The target is an archaeal lipoate--protein ligase.

Target sequence: MTGNARLKVPGGKMIEAEVELEGKLIRYVRITGDFYFHPEEELEELEETLKGAPIHALYELVEKFLKEKKVTLVGIDAKDIVKVILNAAGQRD

Starting binder sequence: GRYRFSGVSEEVAEELIEYARLLESGISAEEAQRIMEEVIELLKKNGYTKDVNVHVPEDVDYIKVLKAMLSEYGITMEEQ

Computed backbone of the complex, before any changes:
């Protein structure tokens, strides 16, 4: 079952996630929005990294990824990414 | 190098030039993060009240980060 959520961050940026879980594991996640995420190709790599990961480890995995891949964020922060994914997971039907 | 800013007063531009020089001086990511936060506060004091978050990783071009951040306020930064 696929869940979807949007988060309007203070300052006007939008971040959206689509999530499917298999049990407690992320089957896939798609992250979109009008925020700055650089290098841009690393956003798809983040989505791929989260496949098969337990949903409860999301914050740790996202922060580790941003550090290891030297991702610059402007307009959002790591907590916004985690929040929209968790919201999407809670909106599953 | 020397930078030019559009969309701000000359006084604010002079402050931004000094911050850009600091960002080029071989500082750590932690220091660069602090400088970005100082720029945000400078802009708030000058009427740019948009809430903007930034995350600066290690070993990146801090001028590129500054440029991206300023564009959120409608400010253009160009290298001369």
């Amino acid at each position: 079952m696929t869940g979807n959520a949007r988060l309007k961050v203070p300052g006007g940026k939008m971040i959206e996630a689509e999530v499917e879980l298999e049990g407690k594991l992320i089957r896939y996640v798609r992250i979109t929005g009008d925020f700055y995420f650089h290098p841009e190709e690393e956003l798809e790599e983040l989505e791929e990294t989260l496949k098969g990961a337990p949903i409860h480890a999301l914050y740790e995995l996202v922060e580790k990824f941003l550090k290891e891949k030297k991702v610059t964020l402007v307009g959002i922060d790591a907590k916004d990414i985690v929040k929209v994914i968790l919201n999407a997971a809670g909106q599953r039907d | 190098g020397r930078y030019r800013f559009s969309g701000v007063s000359e006084e604010v531009a002079e402050e931004l030039i000094e911050y850009a020089r600091l960002l080029e001086s071989g500082i750590s990511a932690e220091e660069a993060q602090r400088i970005m936060e100082e720029v945000i506060e400078l802009l708030k004091k000058n009427g740019y009240t948009k809430d903007v978050n930034v995350h600066v990783p290690e070993d990146v071009d801090y001028i590129k980060v500054l440029k991206a951040m300023l564009s959120e306020y409608g400010i253009t930064m160009e290298e001369q």

All structures and effects on binding described here are a model's predictions, plausible but not measured.

Trial 1 makes the changes H55N/V60T/E72H in the starting binder, our first template, and is expected to hurt badly. In the template, loop residue His55 packs against the target's Leu73 and shares a backbone hydrogen bond with it, Val60 grazes the target, and Glu72 in helix 3 forms a salt bridge with the target's Lys13. The variant has no reliable pose, so we cannot tell which contact suffers.

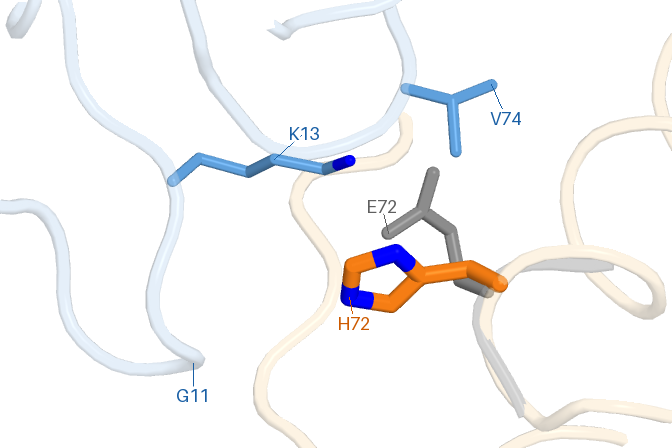
E72H overlaid on the template's pose near target Gly11, Lys13 and Val74, with the old side chain gray, the new one orange and target residues blue. In every panel, a dashed line is a polar contact in that particular model; only those that persist from model to model count as bonds in the text.

Trial 2 tests H55N alone, which is also expected to hurt badly. The binder again cannot be placed with confidence, so this change could account for trial 1 by itself. Asparagine may be a poor substitute for the histidine ring beside the target's Leu73.

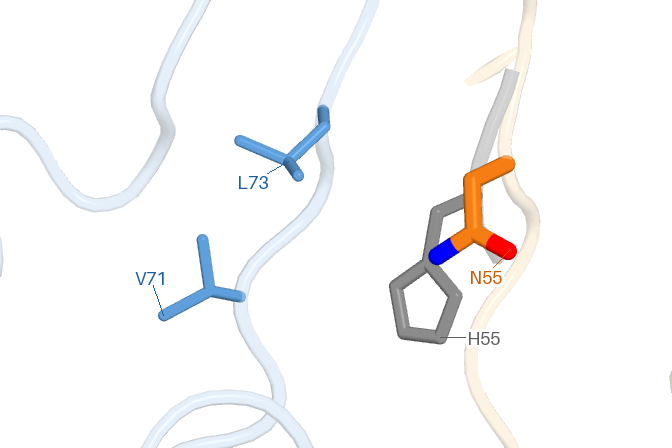
H55N with target Val71 and Leu73.

In trial 3, D51G/E58D/E72Q is expected to hurt. The changes remove the side chain resting on the target's Pro10, shorten one near its Lys70, and neutralize the charge paired with its Lys13. Any might matter, but the pose is too uncertain to say.

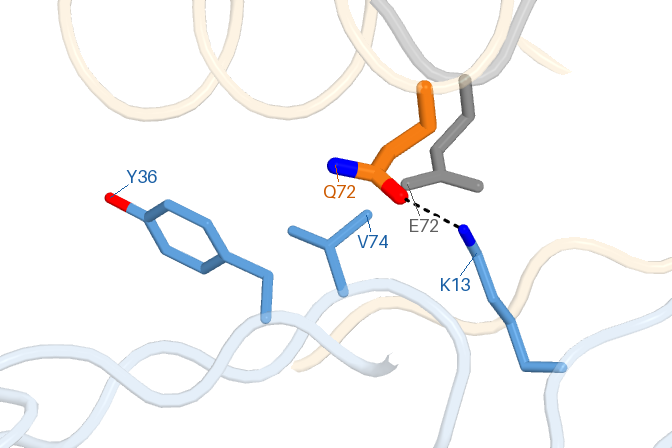
E72Q with target Lys13, Tyr36 and Val74.

Trial 4, P57A/D61P/E72H, is expected to help and becomes the template. Ala57 gives up proline's packing on the target's Val71 but gains a backbone hydrogen bond to its Thr72, perhaps through the NH that proline lacks. Pro61 only brushes the target. His72 trades the salt bridge for packing on the target's Lys13 and Gly75 and a hydrogen bond to its Pro10 backbone. Binder Glu58 also replaces Asp59 as the partner of the target's Lys70. No single change can take the credit.

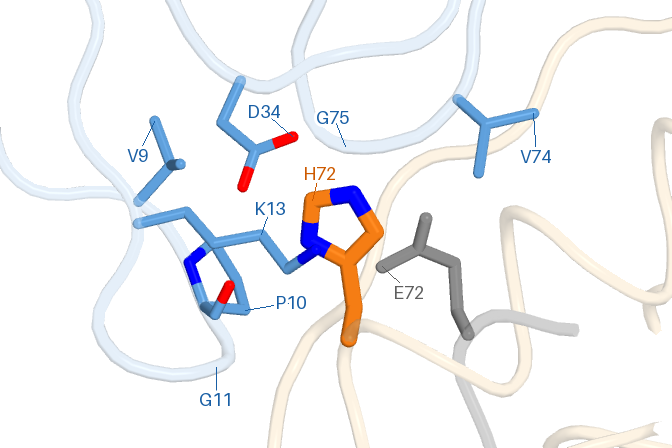
E72H with target Val9, Pro10, Gly11, Lys13, Asp34, Val74 and Gly75.

With D51Q/V56F/E58F, trial 5 is expected to hurt considerably. Loop residues Asp51 and Val56 had only light contacts, while Glu58 paired with the target's Lys70, as phenylalanine cannot. No dependable pose emerges, so lost charge and added bulk both remain possible causes.

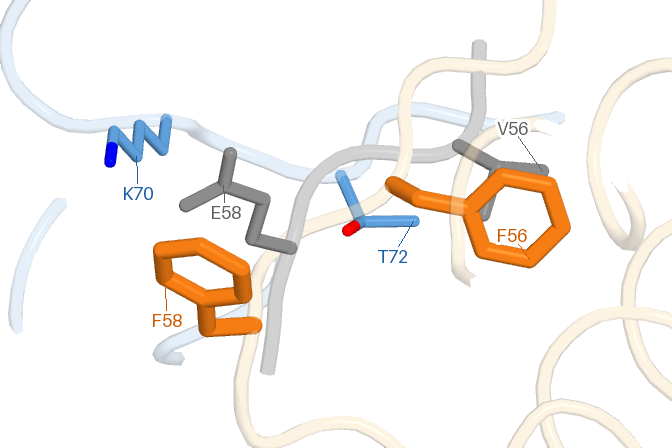
E58F and V56F with target Lys70 and Thr72.

Trial 6 brings D51Y/V56S/H72Y and is expected to hurt severely. Besides altering the same lightly engaged loop positions, it replaces the histidine that bonds to the target's Pro10 backbone. Tyrosine may be too long for that site, though the model cannot settle on a pose to show it.

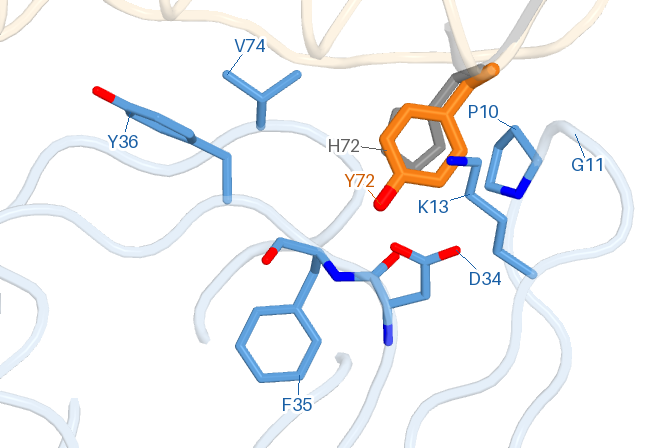
H72Y overlaid on the template's pose near target Pro10, Gly11, Lys13, Tyr36 and Val74.

Trial 7, V52T/N53T/M69Y, is expected to hurt a great deal. In the loop, Thr52 packs on the target's Gly75, while Thr53 keeps its backbone bond to that glycine and trades packing on the target's Asp77 for a bond to its Ile76 backbone. Tyr69 in helix 3 meets the target's Val74, as methionine did. However, binder Val65 loses the target's Tyr36 and Thr72, hinting that the helix sits less snugly.

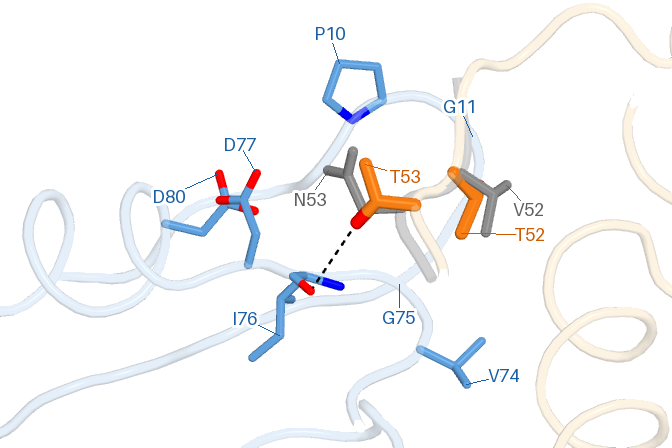
N53T and V52T with target Pro10, Val74, Gly75, Ile76 and Asp77.

The V52L/H55A/K64I set of trial 8 is expected to hurt sharply. Leu52 packs on the target's Val74, Ala55 keeps the backbone bond, and Ile64 in helix 3 lies against the target's Tyr36, as lysine did. Despite new polar contacts elsewhere, binder Val60 and Val65 lose that tyrosine and Ala68 loses the target's Val74. Looser hydrophobic packing may be the cost.

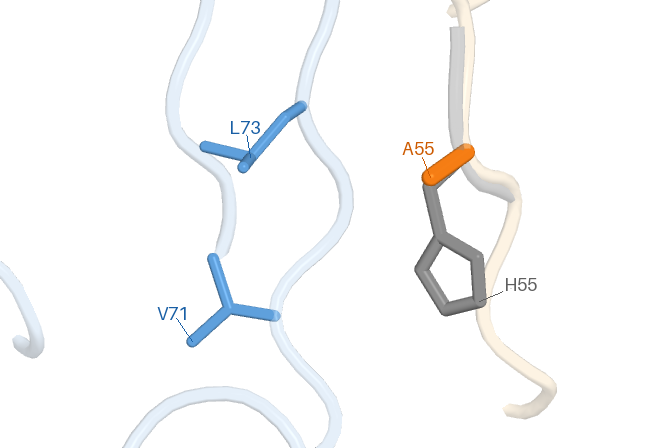
H55A with target Val71 and Leu73.

Trial 9 tries H55N on the current template, where it is expected to hurt. The backbone bond to the target's Leu73 survives, but binder Val60 and Lys64 no longer pack on its Tyr36. Histidine may therefore help position the surrounding structure.

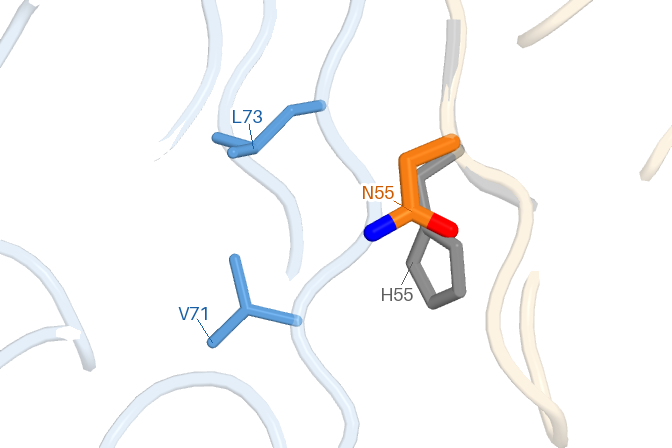
H55N beside target Val71 and Leu73.

Trial 10 introduces K50R/D59G/V60T, which is expected to help and is carried forward. Thr60, similar in shape to valine, keeps the packing on the target's Tyr36 and Thr72 and adds a hydrogen bond to the latter, a plausible benefit of its hydroxyl. Arg50 only skims the target's Pro10 and Gly11, Gly59 loses a backbone bond to its His38, and the binder's Glu58 salt bridge drops out. The individual contributions cannot be separated.

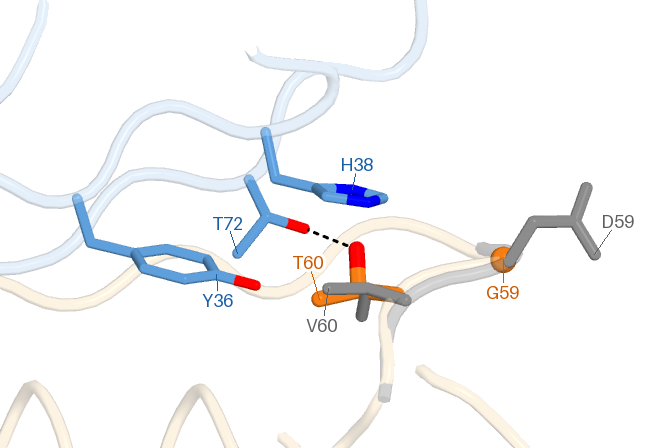
V60T and D59G with target Tyr36, His38 and Thr72.

In trial 11, R50H/D51I/H55F is expected to hurt. His50 makes no lasting contact, Ile51 gains a backbone bond to the target's Gly11, and Phe55 retains the one to its Leu73. In helix 3, Ser71 and His72 lose their hydrogen bonds to the target's Lys13 and Pro10, respectively, which may outweigh the gain.

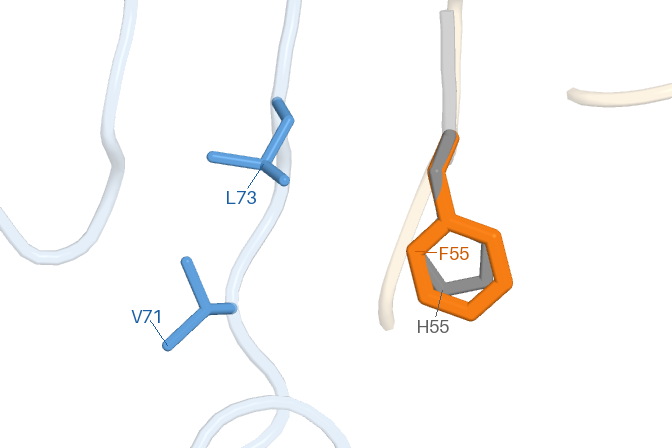
H55F with target Val71 and Leu73.

Trial 12 returns to H55N, and here too it is expected to hurt. The backbone bond holds, yet the same Ser71 and His72 hydrogen bonds disappear, along with binder Thr60's packing on the target's Tyr36. Once more, the side chain seems to influence distant contacts.

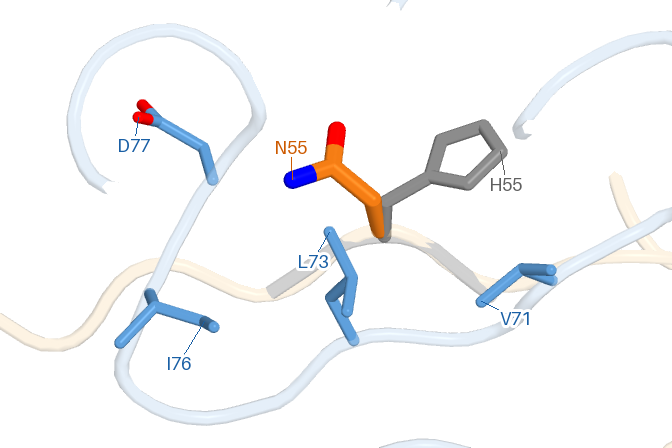
H55N with target Val71, Leu73, Ile76 and Asp77.

G74D, in trial 13, is expected to help and joins the template. Neither glycine nor aspartate makes steady contact from this binder loop position, so the contacts do not explain the gain.

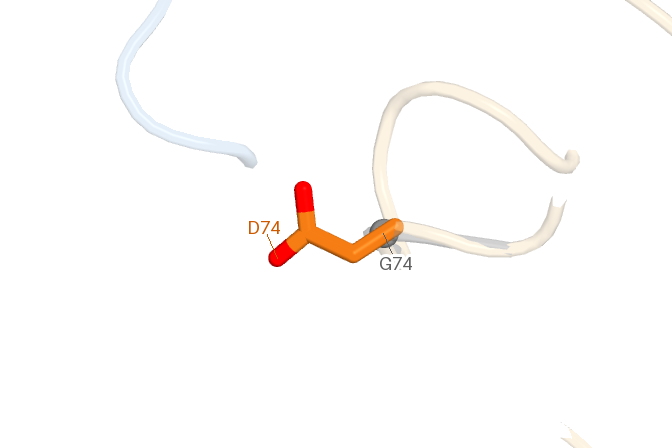
G74D, with no target residue close enough to draw.

Trial 14, E58W/T60Q/P61M, is expected to hurt greatly. In this template, Glu58 again pairs with the target's Lys70, and Thr60 nestles against its Tyr36, His38 and Thr72, with Pro61 nearby. Larger side chains could crowd this patch, but there is no trustworthy pose to check.

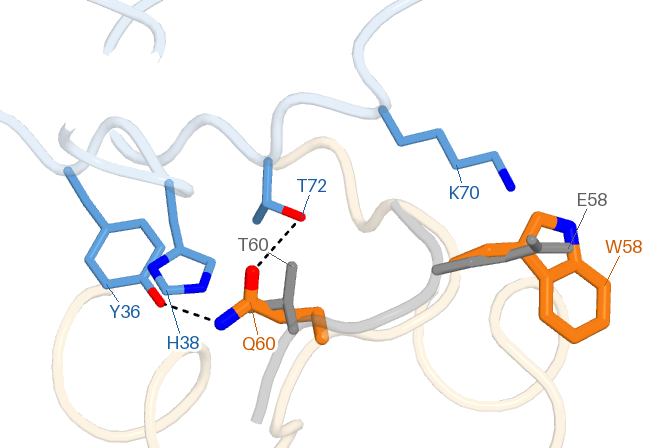
T60Q and E58W with target Tyr36, His38, Lys70 and Thr72.

Trial 15 makes the single change E58A, which is expected to make little difference, and the template stays. The salt bridge to the target's Lys70 is lost, while binder Thr60 moves its hydrogen bond from the target's Thr72 to Tyr36, giving up packing on that ring. The salt bridge thus looks dispensable, so charge loss alone is an unlikely explanation for trials 5 and 14.

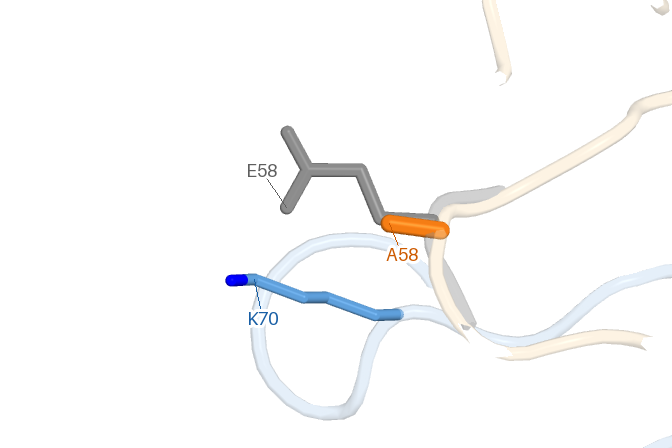
E58A with target Lys70.

For trial 16, V52A/V56L/E58L is expected to hurt substantially. Alanine shortens the side chain that packed on the target's Pro10, and leucines go in near its Thr72 and Lys70. The pose is unresolved, but trial 15 suggests looking to altered packing before the missing salt bridge.

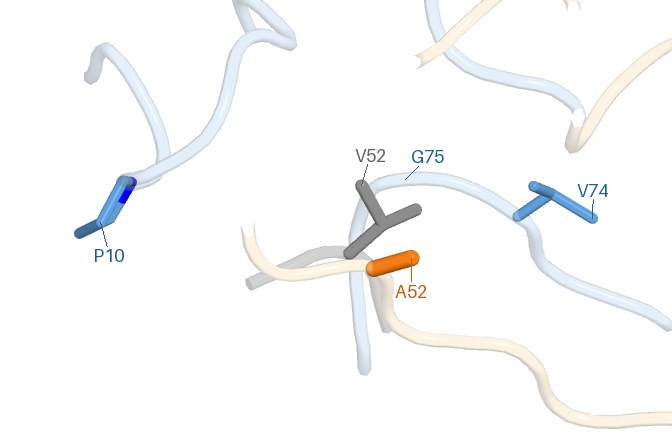
V52A with target Pro10, Val74 and Gly75.

Trial 17, I17L/R50K/H55Y, is expected to hurt. Position 17 in helix 1 stays clear of the target, Lys50 touches the target's Gly11 more lightly than arginine did, and Tyr55 keeps the backbone bond. Binder Val52 loses its packing on the target's Pro10, while Ser71 and His72 lose hydrogen bonds to its Lys13 and Gly11. As in trial 11, another aromatic ring at 55 accompanies a looser hold on this region.

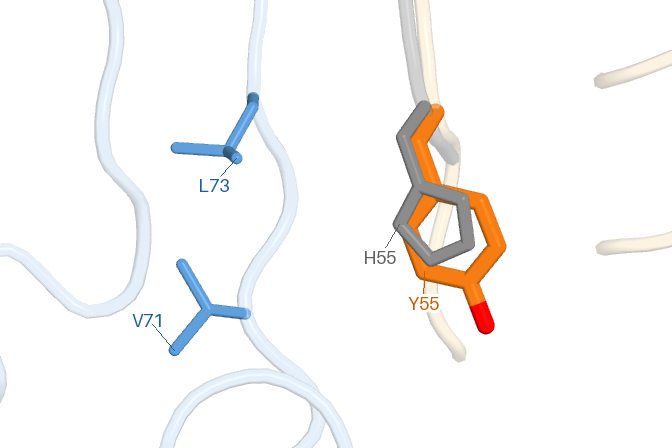
H55Y with target Val71 and Leu73.

The best design is that of trial 13, carrying K50R/P57A/D59G/V60T/D61P/E72H/G74D. It has a confidently modelled interface and is predicted to bind far better than the starting binder.

Final binder sequence: GRYRFSGVSEEVAEELIEYARLLESGISAEEAQRIMEEVIELLKKNGYTRDVNVHVAEGTPYIKVLKAMLSHYDITMEEQ

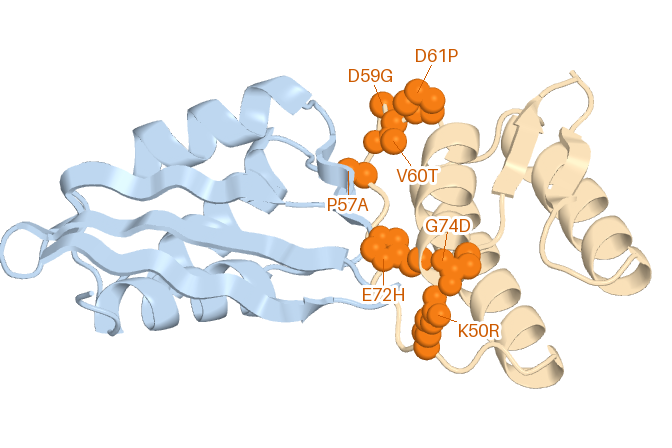
The final complex, with the target pale blue, the binder pale orange and side chains that differ from the start as orange spheres.

The predictions favor a binder whose loop runs along the target's strand, with Asn53, His55 and Ala57 making backbone hydrogen bonds to the target's Gly75, Leu73 and Thr72, respectively. Histidine at 55 is the best-supported side-chain preference, since asparagine alone is predicted to hurt on every template tested, even when the backbone bond survives.

Other preferences come from grouped changes and are less certain. They point to a compact threonine at binder position 60 against the target's Tyr36, His38 and Thr72, and to nonpolar packing from helix 3, where Lys64, Ala68 and Met69 cover the target's Tyr36 and Val74. Around the target's Pro10, Gly11 and Lys13, they favor packing from Arg50 and Val52 and hydrogen bonds from Ser71 and His72. Aspartate at binder position 74 is favored in its own right without a steady contact, while the charge at 58 appears optional.

The predictions discourage replacing the binder's His55, Val52 or Val56, and putting bulky residues at 58 or 60, although only His55 among these was tested in isolation. They also caution against gaining a local contact at the price of loosening helix 3.